# A nanobody against a Sulfurovum HPt domain-containing protein

The target is an HPt domain-containing protein from an unclassified Sulfurovum.

Target sequence: MQKLIDETEAKAYVFLKEFGFEEDEIVPIVAKGKRDLETTLKNLEQMLSRPEAYSHDQADSILHALKGLLAQMGNKEKAEETEALREHPDRQKMLAWLERSRL

Starting nanobody, numbered sequentially along the chain: QVQLQESGGGLVQAGGSLRLSCAASAALDRFVLVGWYRQAPGKERAAAAAAFLLSGNWAADSVKGRFTISRDNAKNTVYLQMNSLKPEDTAVYYCAAVEESDIDKAYWGQGTQVTVSS

This is the structural model for those sequences.
């Protein structure tokens, strides 16, 4: 969770600067994006934590939101990884992805 | 390819209002970022306002409280409502959008001139 958040924060500064935002304008934009990403990742973790709580439709909705948040913060590679998880949904693969994106 | 068409620019006296429109050739939910940028004479292009798909709207401090970005998804159109216009708002205004499927590339409109006279 924190590894992905820190990586995405760094990419968001580069991404927004390339699109003409000033540095002090970027700070609050990235702060909000971090909070939204944290919340969405926590929701995914909770959805995946117990097999009986897993819902394919809910997991797909969360992954779609993750893709959008990662893309708008300039993390193209992670956004593409979440889309790949949506194409062939599997709880175990999603857990593995989440574990690699933590720490 | 996605096309963006701006309209609504013109000449207005200080204190006046204008509404810019940006018609997109694709559904707005394909874009993670839609924004209005402006370039004043002798200055670099700068973001004025933006709408992030999942994180809400943003406006630069210089226009906050005066400019409001909004969207009409049924018309595939993004708006910039500009109130309390000042001569320093004089610029060419560009609509820009970043598609979720390819964030390395932005689509830009042709620009519309806004001139605020004292």
């Amino acid at each position: 969770m924190q590894k992905l958040i820190d990586e995405t924060e760094a990419k968001a500064y580069v991404f927004l600067k390339e699109f003409g935002f000033e540095e002090d304008e970027i700070v609050p934009i990235v702060a909000k994006g971090k909070r939204d990403l944290e919340t969405t990742l926590k929701n995914l973790e909770q959805m995946l934590s117990r097999p009986e709580a897993y819902s394919h439709d809910q997991a797909d909705s969360i992954l779609h939101a993750l893709k959008g948040l990662l893309a708008q913060m300039g993390n193209k590679e992670k956004a593409e990884e979440t889309e790949a998880l949506r194409e062939h949904p599997d709880r175990q693969k999603m857990l593995a992805w989440l574990e690699r994106s933590r720490l | 390819q996605v096309q963006l068409q701006e309209s609504g620019g013109g000449l207005v006296q200080a204190g006046g209002s204008l509404r810019l429109s940006c018609a997109a050739s694709a559904a707005l939910d394909r874009f993670v970022l839609v924004g209005w940028y402006r370039q004043a004479p002798g200055k670099e292009r700068a973001a004025a306002a933006a709408a992030f798909l999942l994180s809400g709207n943003w406006a630069a401090d210089s226009v906050k409280g005066r400019f409001t970005i909004s969207r009409d998804n049924a018309k595939n159109t993004v708006y910039l409502q500009m109130n309390s216009l000042k001569p320093e708002d004089t610029a060419v205004y560009y609509c820009a959008a970043v598609e979720e499927s390819d964030i390395d590339k932005a689509y830009w409109g042709q620009g519309t001139q806004v001139t605020v006279s004292s």

All structures and binding outcomes here are predictions from modeled interfaces, not measurements.

## The CDR loops around target K67 and Q72

In the variant with E to T at position 100, predicted binding is about as strong as in the starting design. In CDR3, E100 rests against target K67, and threonine keeps that contact. A negative charge seems unnecessary here, and the starting design remains the current lead.

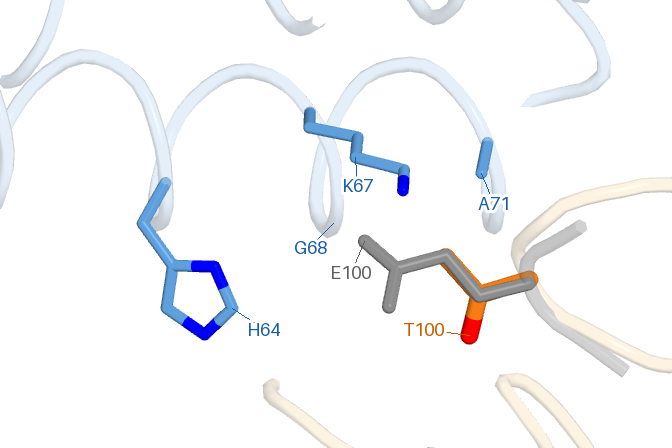
E to T at position 100 near target K67 and A71, with the old side chain gray, the new one orange and target residues blue. Only one of the repeated predictions is pictured each time, with dashes for its possible hydrogen bonds; the text goes by what most predictions agree on, which may be fewer bonds.

Swapping L to Y at position 54 is expected to make a stronger binder. This CDR2 leucine lies across target A65, G68 and L69, with a backbone hydrogen bond to Q72. Tyrosine keeps all of that and also leans against Q72. Glycine and alanine leave a helix surface open, which probably suits a broad, flat ring. This becomes the current lead.

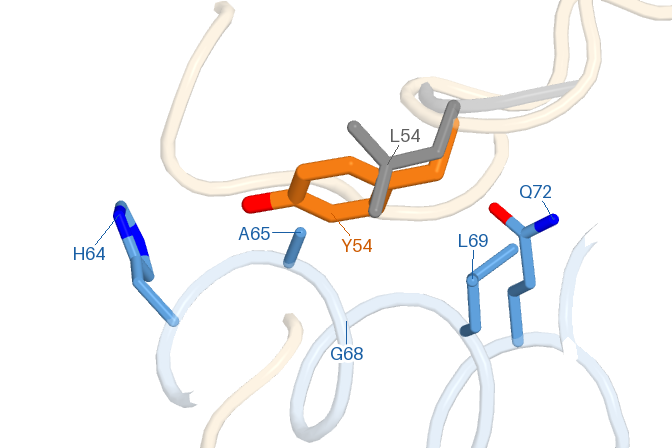
L to Y at position 54, with target A65, G68, L69 and Q72.

Carrying S to T at position 55, the nanobody is predicted to bind much like the current lead. Serine hydrogen-bonds to target D36 and Q72. Threonine keeps the Q72 bond, touches D36 without bonding, and gains contact and a backbone hydrogen bond with target K32. The trade looks even, and S55 stays.

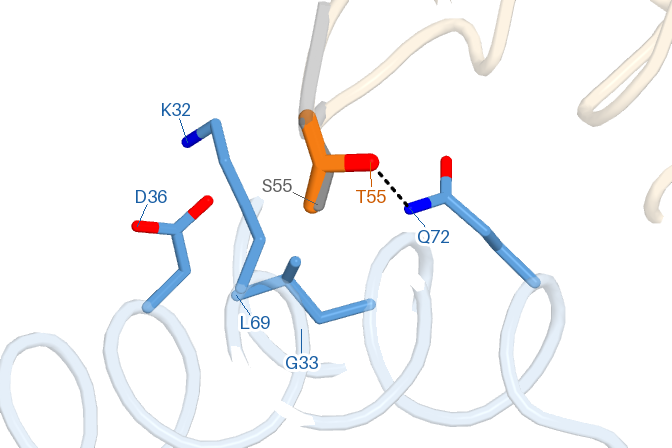
S to T at position 55, with target K32, D36 and Q72.

With Y to D at position 54, predicted affinity falls. Aspartate retains the backbone bond to target Q72, but its side chain reaches only L69, and binder A50 also loses target F21. A short, charged group is probably a poor cover for this largely nonpolar patch, so Y54 stays.

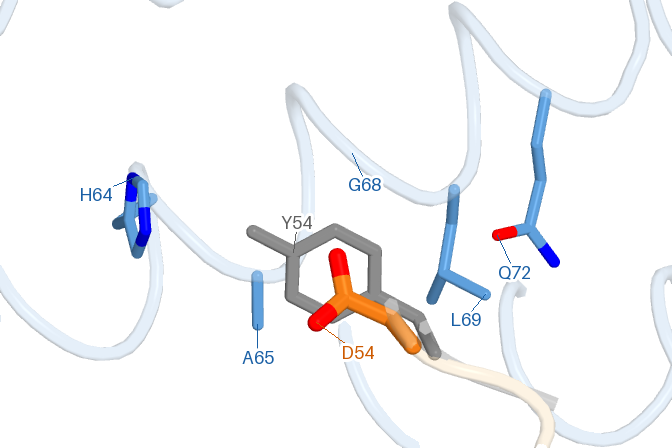
Y to D at position 54, with target A65, G68, L69 and Q72.

The variant with V to L at position 32 binds less strongly than the current lead in the model. Both side chains sit against target A71 and Q72, so the contacts do not explain the loss. Perhaps this CDR1 site fits compact valine better than the longer leucine. V32 is kept.

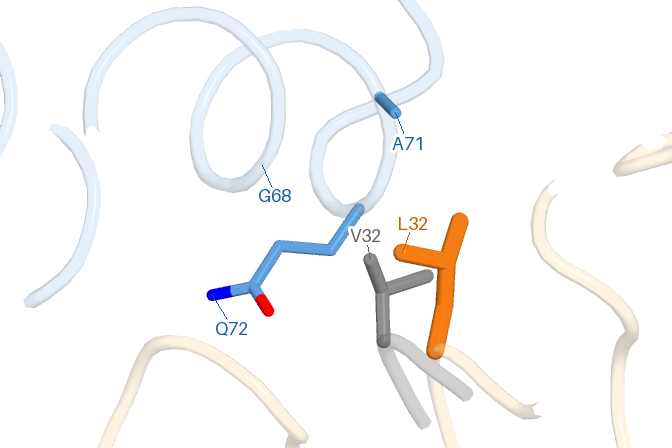
V to L at position 32, with target A71 and Q72.

For E to N at position 100, computed binding is weaker than in the current lead. Asparagine only grazes target K67 and A71, and binder Y54 loses its side-chain contact with target Q72, although binder D102 gains a salt bridge to target K76. Since neutral threonine is tolerated, the looser contacts are a likelier cause than the missing charge. E100 stays.

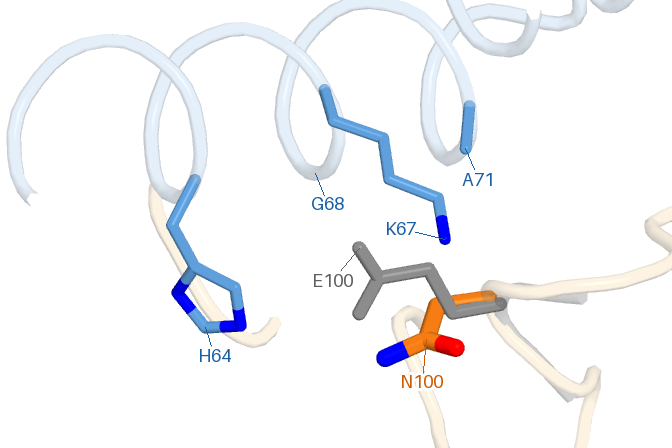
E to N at position 100, with target K67 and A71.

Swapping S to G at position 55 should leave an equally good binder. Glycine gives up the hydrogen bonds to target D36 and Q72 and merely brushes K32 and Q72. Those bonds apparently add little, perhaps because water can satisfy the same groups. The current lead is unchanged.

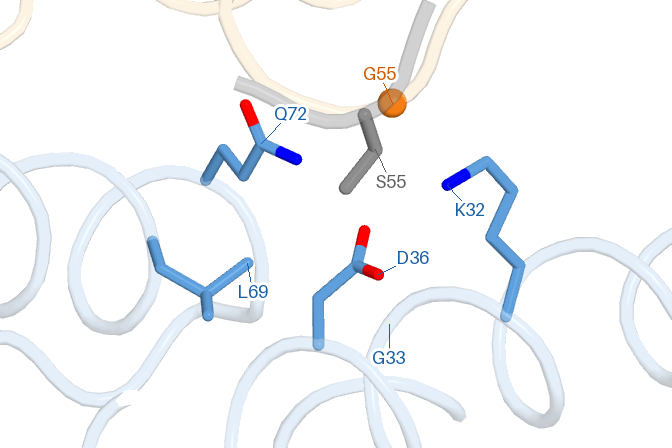
S to G at position 55, with target K32, D36 and Q72.

Carrying L to K at position 53, the nanobody is predicted to be a stronger binder. Leucine hardly reaches target Q72, whereas K53 makes a backbone hydrogen bond to it. Binder S55 also settles against target K32, and binder D102 pairs with target K76. Lysine makes no salt bridge itself, so the benefit may come from how CDR2 sits. This becomes the current lead, with K53 and Y54.

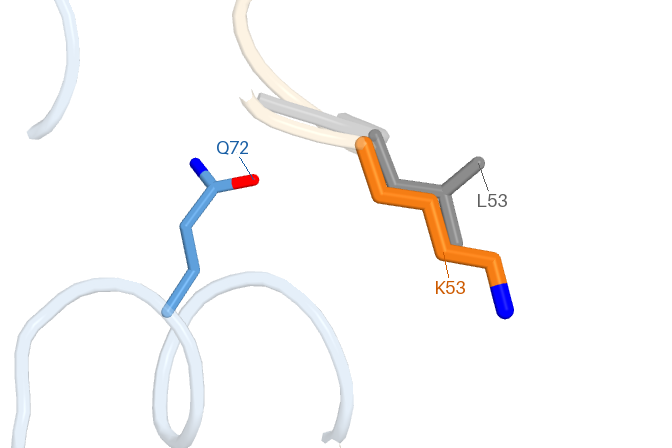
L to K at position 53, with target Q72.

When position 54 goes back from Y to L, predicted affinity drops. Leucine touches target A65, G68 and L69 and keeps the backbone bond to Q72, but loses the ring's contact with Q72. Binder K53 loses its bond to that residue too, though binder E100 regains target K67. The ring may help seat the loop on Q72, and Y54 is retained.

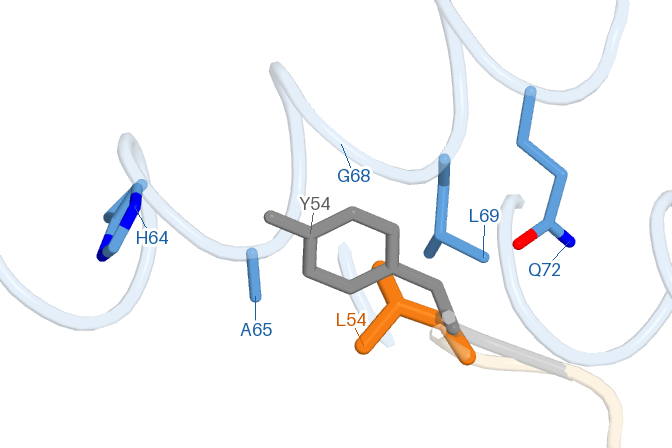
Y to L at position 54, with target A65, G68, L69 and Q72.

Made in the K53 background, E to N at position 100 is predicted to bind less strongly than the current lead. Here glutamate only skims target K67, G68 and A71, and asparagine skims just A71. Binder V32, L33 and Y37 gain contacts with target A71, F19 and G20, respectively, so the contacts give no clear account of the loss. E100 stays.

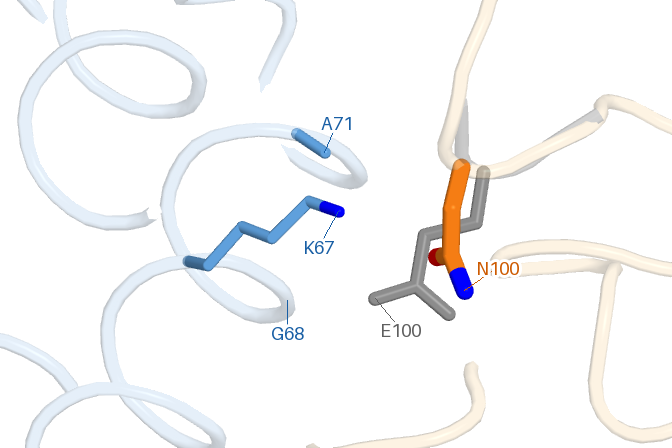
E to N at position 100, with target K67, G68 and A71.

## CDR2 beside target F21, E25 and I29

In the variant with W to R at position 58, modeled binding is weaker than in the current lead. Tryptophan spans target F21, E25 and I29, while arginine holds only I29 and forms no salt bridge with E25. Among other shifts, binder D61 gains a backbone bond to target E25 but approaches the like charge of target D24. Losing the broad aromatic face is the likely cost, and W58 stays.

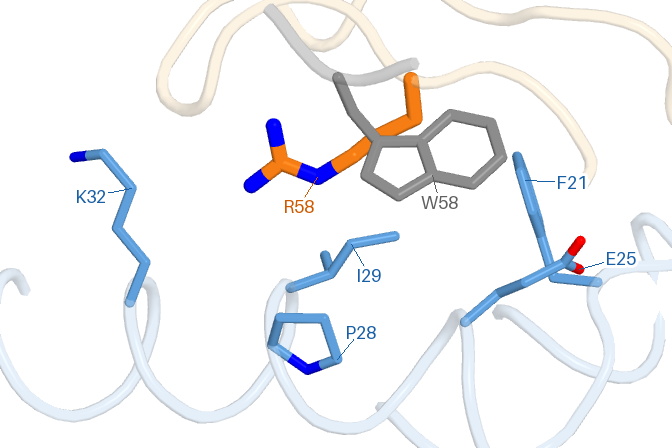
W to R at position 58, with target F21, E25 and I29.

Swapping W to Y at position 58 is expected to give a weaker binder. Tyrosine reaches the same target residues and even adds a hydrogen bond to E25, so the contacts alone do not explain the result. Together with arginine, it suggests that the size and shape of the indole matter more than polar pairing. W58 is kept.

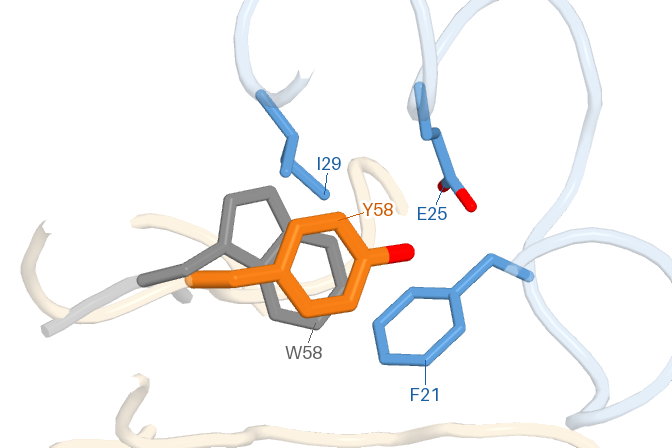
W to Y at position 58, with target F21, E25 and I29.

## CDR3 near target K76, F15 and F19

Carrying D to T at position 104, the nanobody is predicted to bind about as well as the current lead. The salt bridge from D104 to target K76 disappears, and threonine finds no lasting partner. The bridge seems dispensable, possibly because binder D102 pairs with the same lysine. The current lead keeps D104.

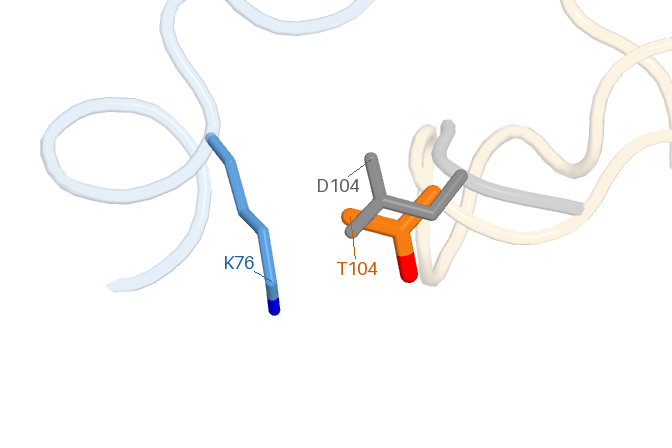
D to T at position 104, with target K76.

With A to F at position 106, predicted affinity holds steady. Alanine touches target F19, and phenylalanine extends to F15 and E18 as well. Binder L33 and A96 also meet target F19, and binder Y37 meets target G20. The extra contact brings no evident gain, and A106 stays.

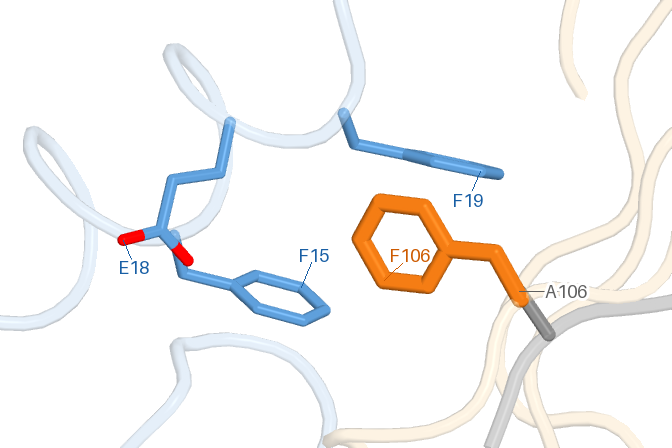
A to F at position 106, with target F15, E18 and F19.

The variant with A to P at position 106 is computed to bind about as strongly as the current lead. Proline keeps the contact with target F19, while binder E100 gains target G68 and binder V98 loses target F15. The site appears to accept quite different nonpolar shapes, and the current lead stands.

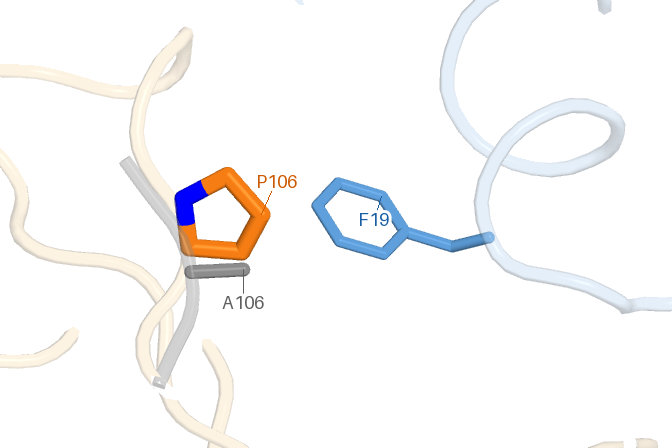
A to P at position 106, with target F19.

For V to N at position 98, predicted binding is far stronger than in the current lead. Valine touches target F15 and F19, and asparagine only F19, but the surroundings rearrange. Binder L33 takes up target F15, binder Y37 gains target F21 while losing its hydrogen bond to the F19 backbone, and binder D61 gains a backbone bond to target E25. Binder Y54 and I103 lose target L69 and A71, respectively. The nanobody may be reseating on the aromatic patch, though the contacts do not explain so large a gain. This becomes the current lead.

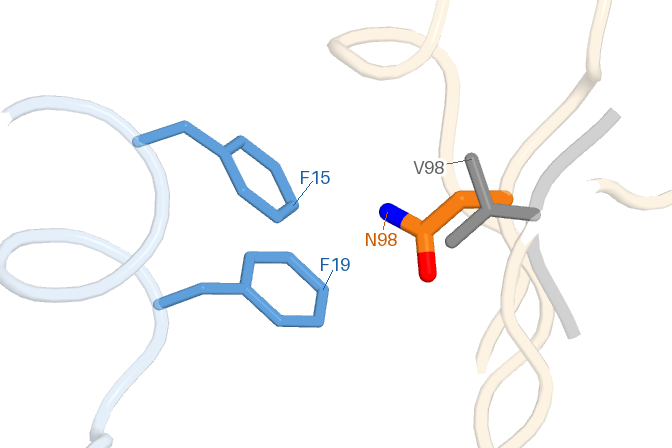
V to N at position 98, with target F15 and F19.

## What the target wants from a binder

The best design carries K53, Y54 and N98. It is predicted to bind far better than the starting nanobody, with a confidently modeled interface.

Final sequence: QVQLQESGGGLVQAGGSLRLSCAASAALDRFVLVGWYRQAPGKERAAAAAAFKYSGNWAADSVKGRFTISRDNAKNTVYLQMNSLKPEDTAVYYCAANEESDIDKAYWGQGTQVTVSS

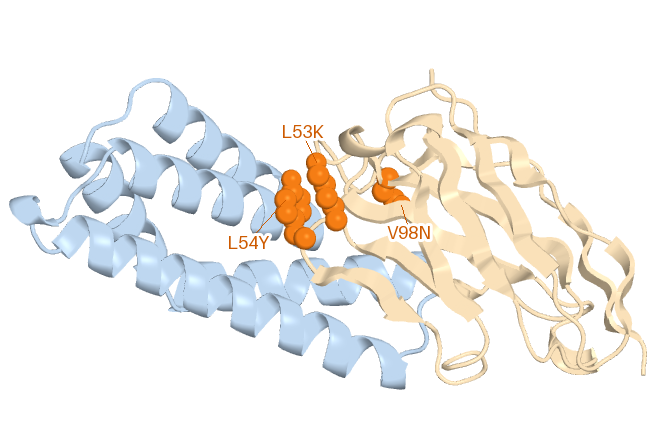
The whole final complex, with the target pale blue, the binder pale orange and side chains that differ from the start as orange spheres.

The predictions favor a largely nonpolar cover for target F15, F19, F21 and I29, supplied by binder L33, Y37, A47, A50, F52, W58, I103 and W108. Of these, only position 58 is varied, and it prefers tryptophan to tyrosine or arginine. Beside target F19, position 98 does much better with asparagine than valine, perhaps through its effect on neighboring residues.

Target Q72 is the other focus. The models favor tyrosine at binder position 54, lysine at 53 and compact valine at 32, with backbone hydrogen bonds tying CDR2 to that glutamine. Binder positions 55, 104 and 106 tolerate the substitutions tried, and position 100 accepts glutamate or threonine.

The predictions argue against aspartate or leucine at 54, leucine at 32, asparagine at 100 and trading away the indole at 58. Extra contacts or hydrogen bonds are not enough by themselves to raise predicted affinity.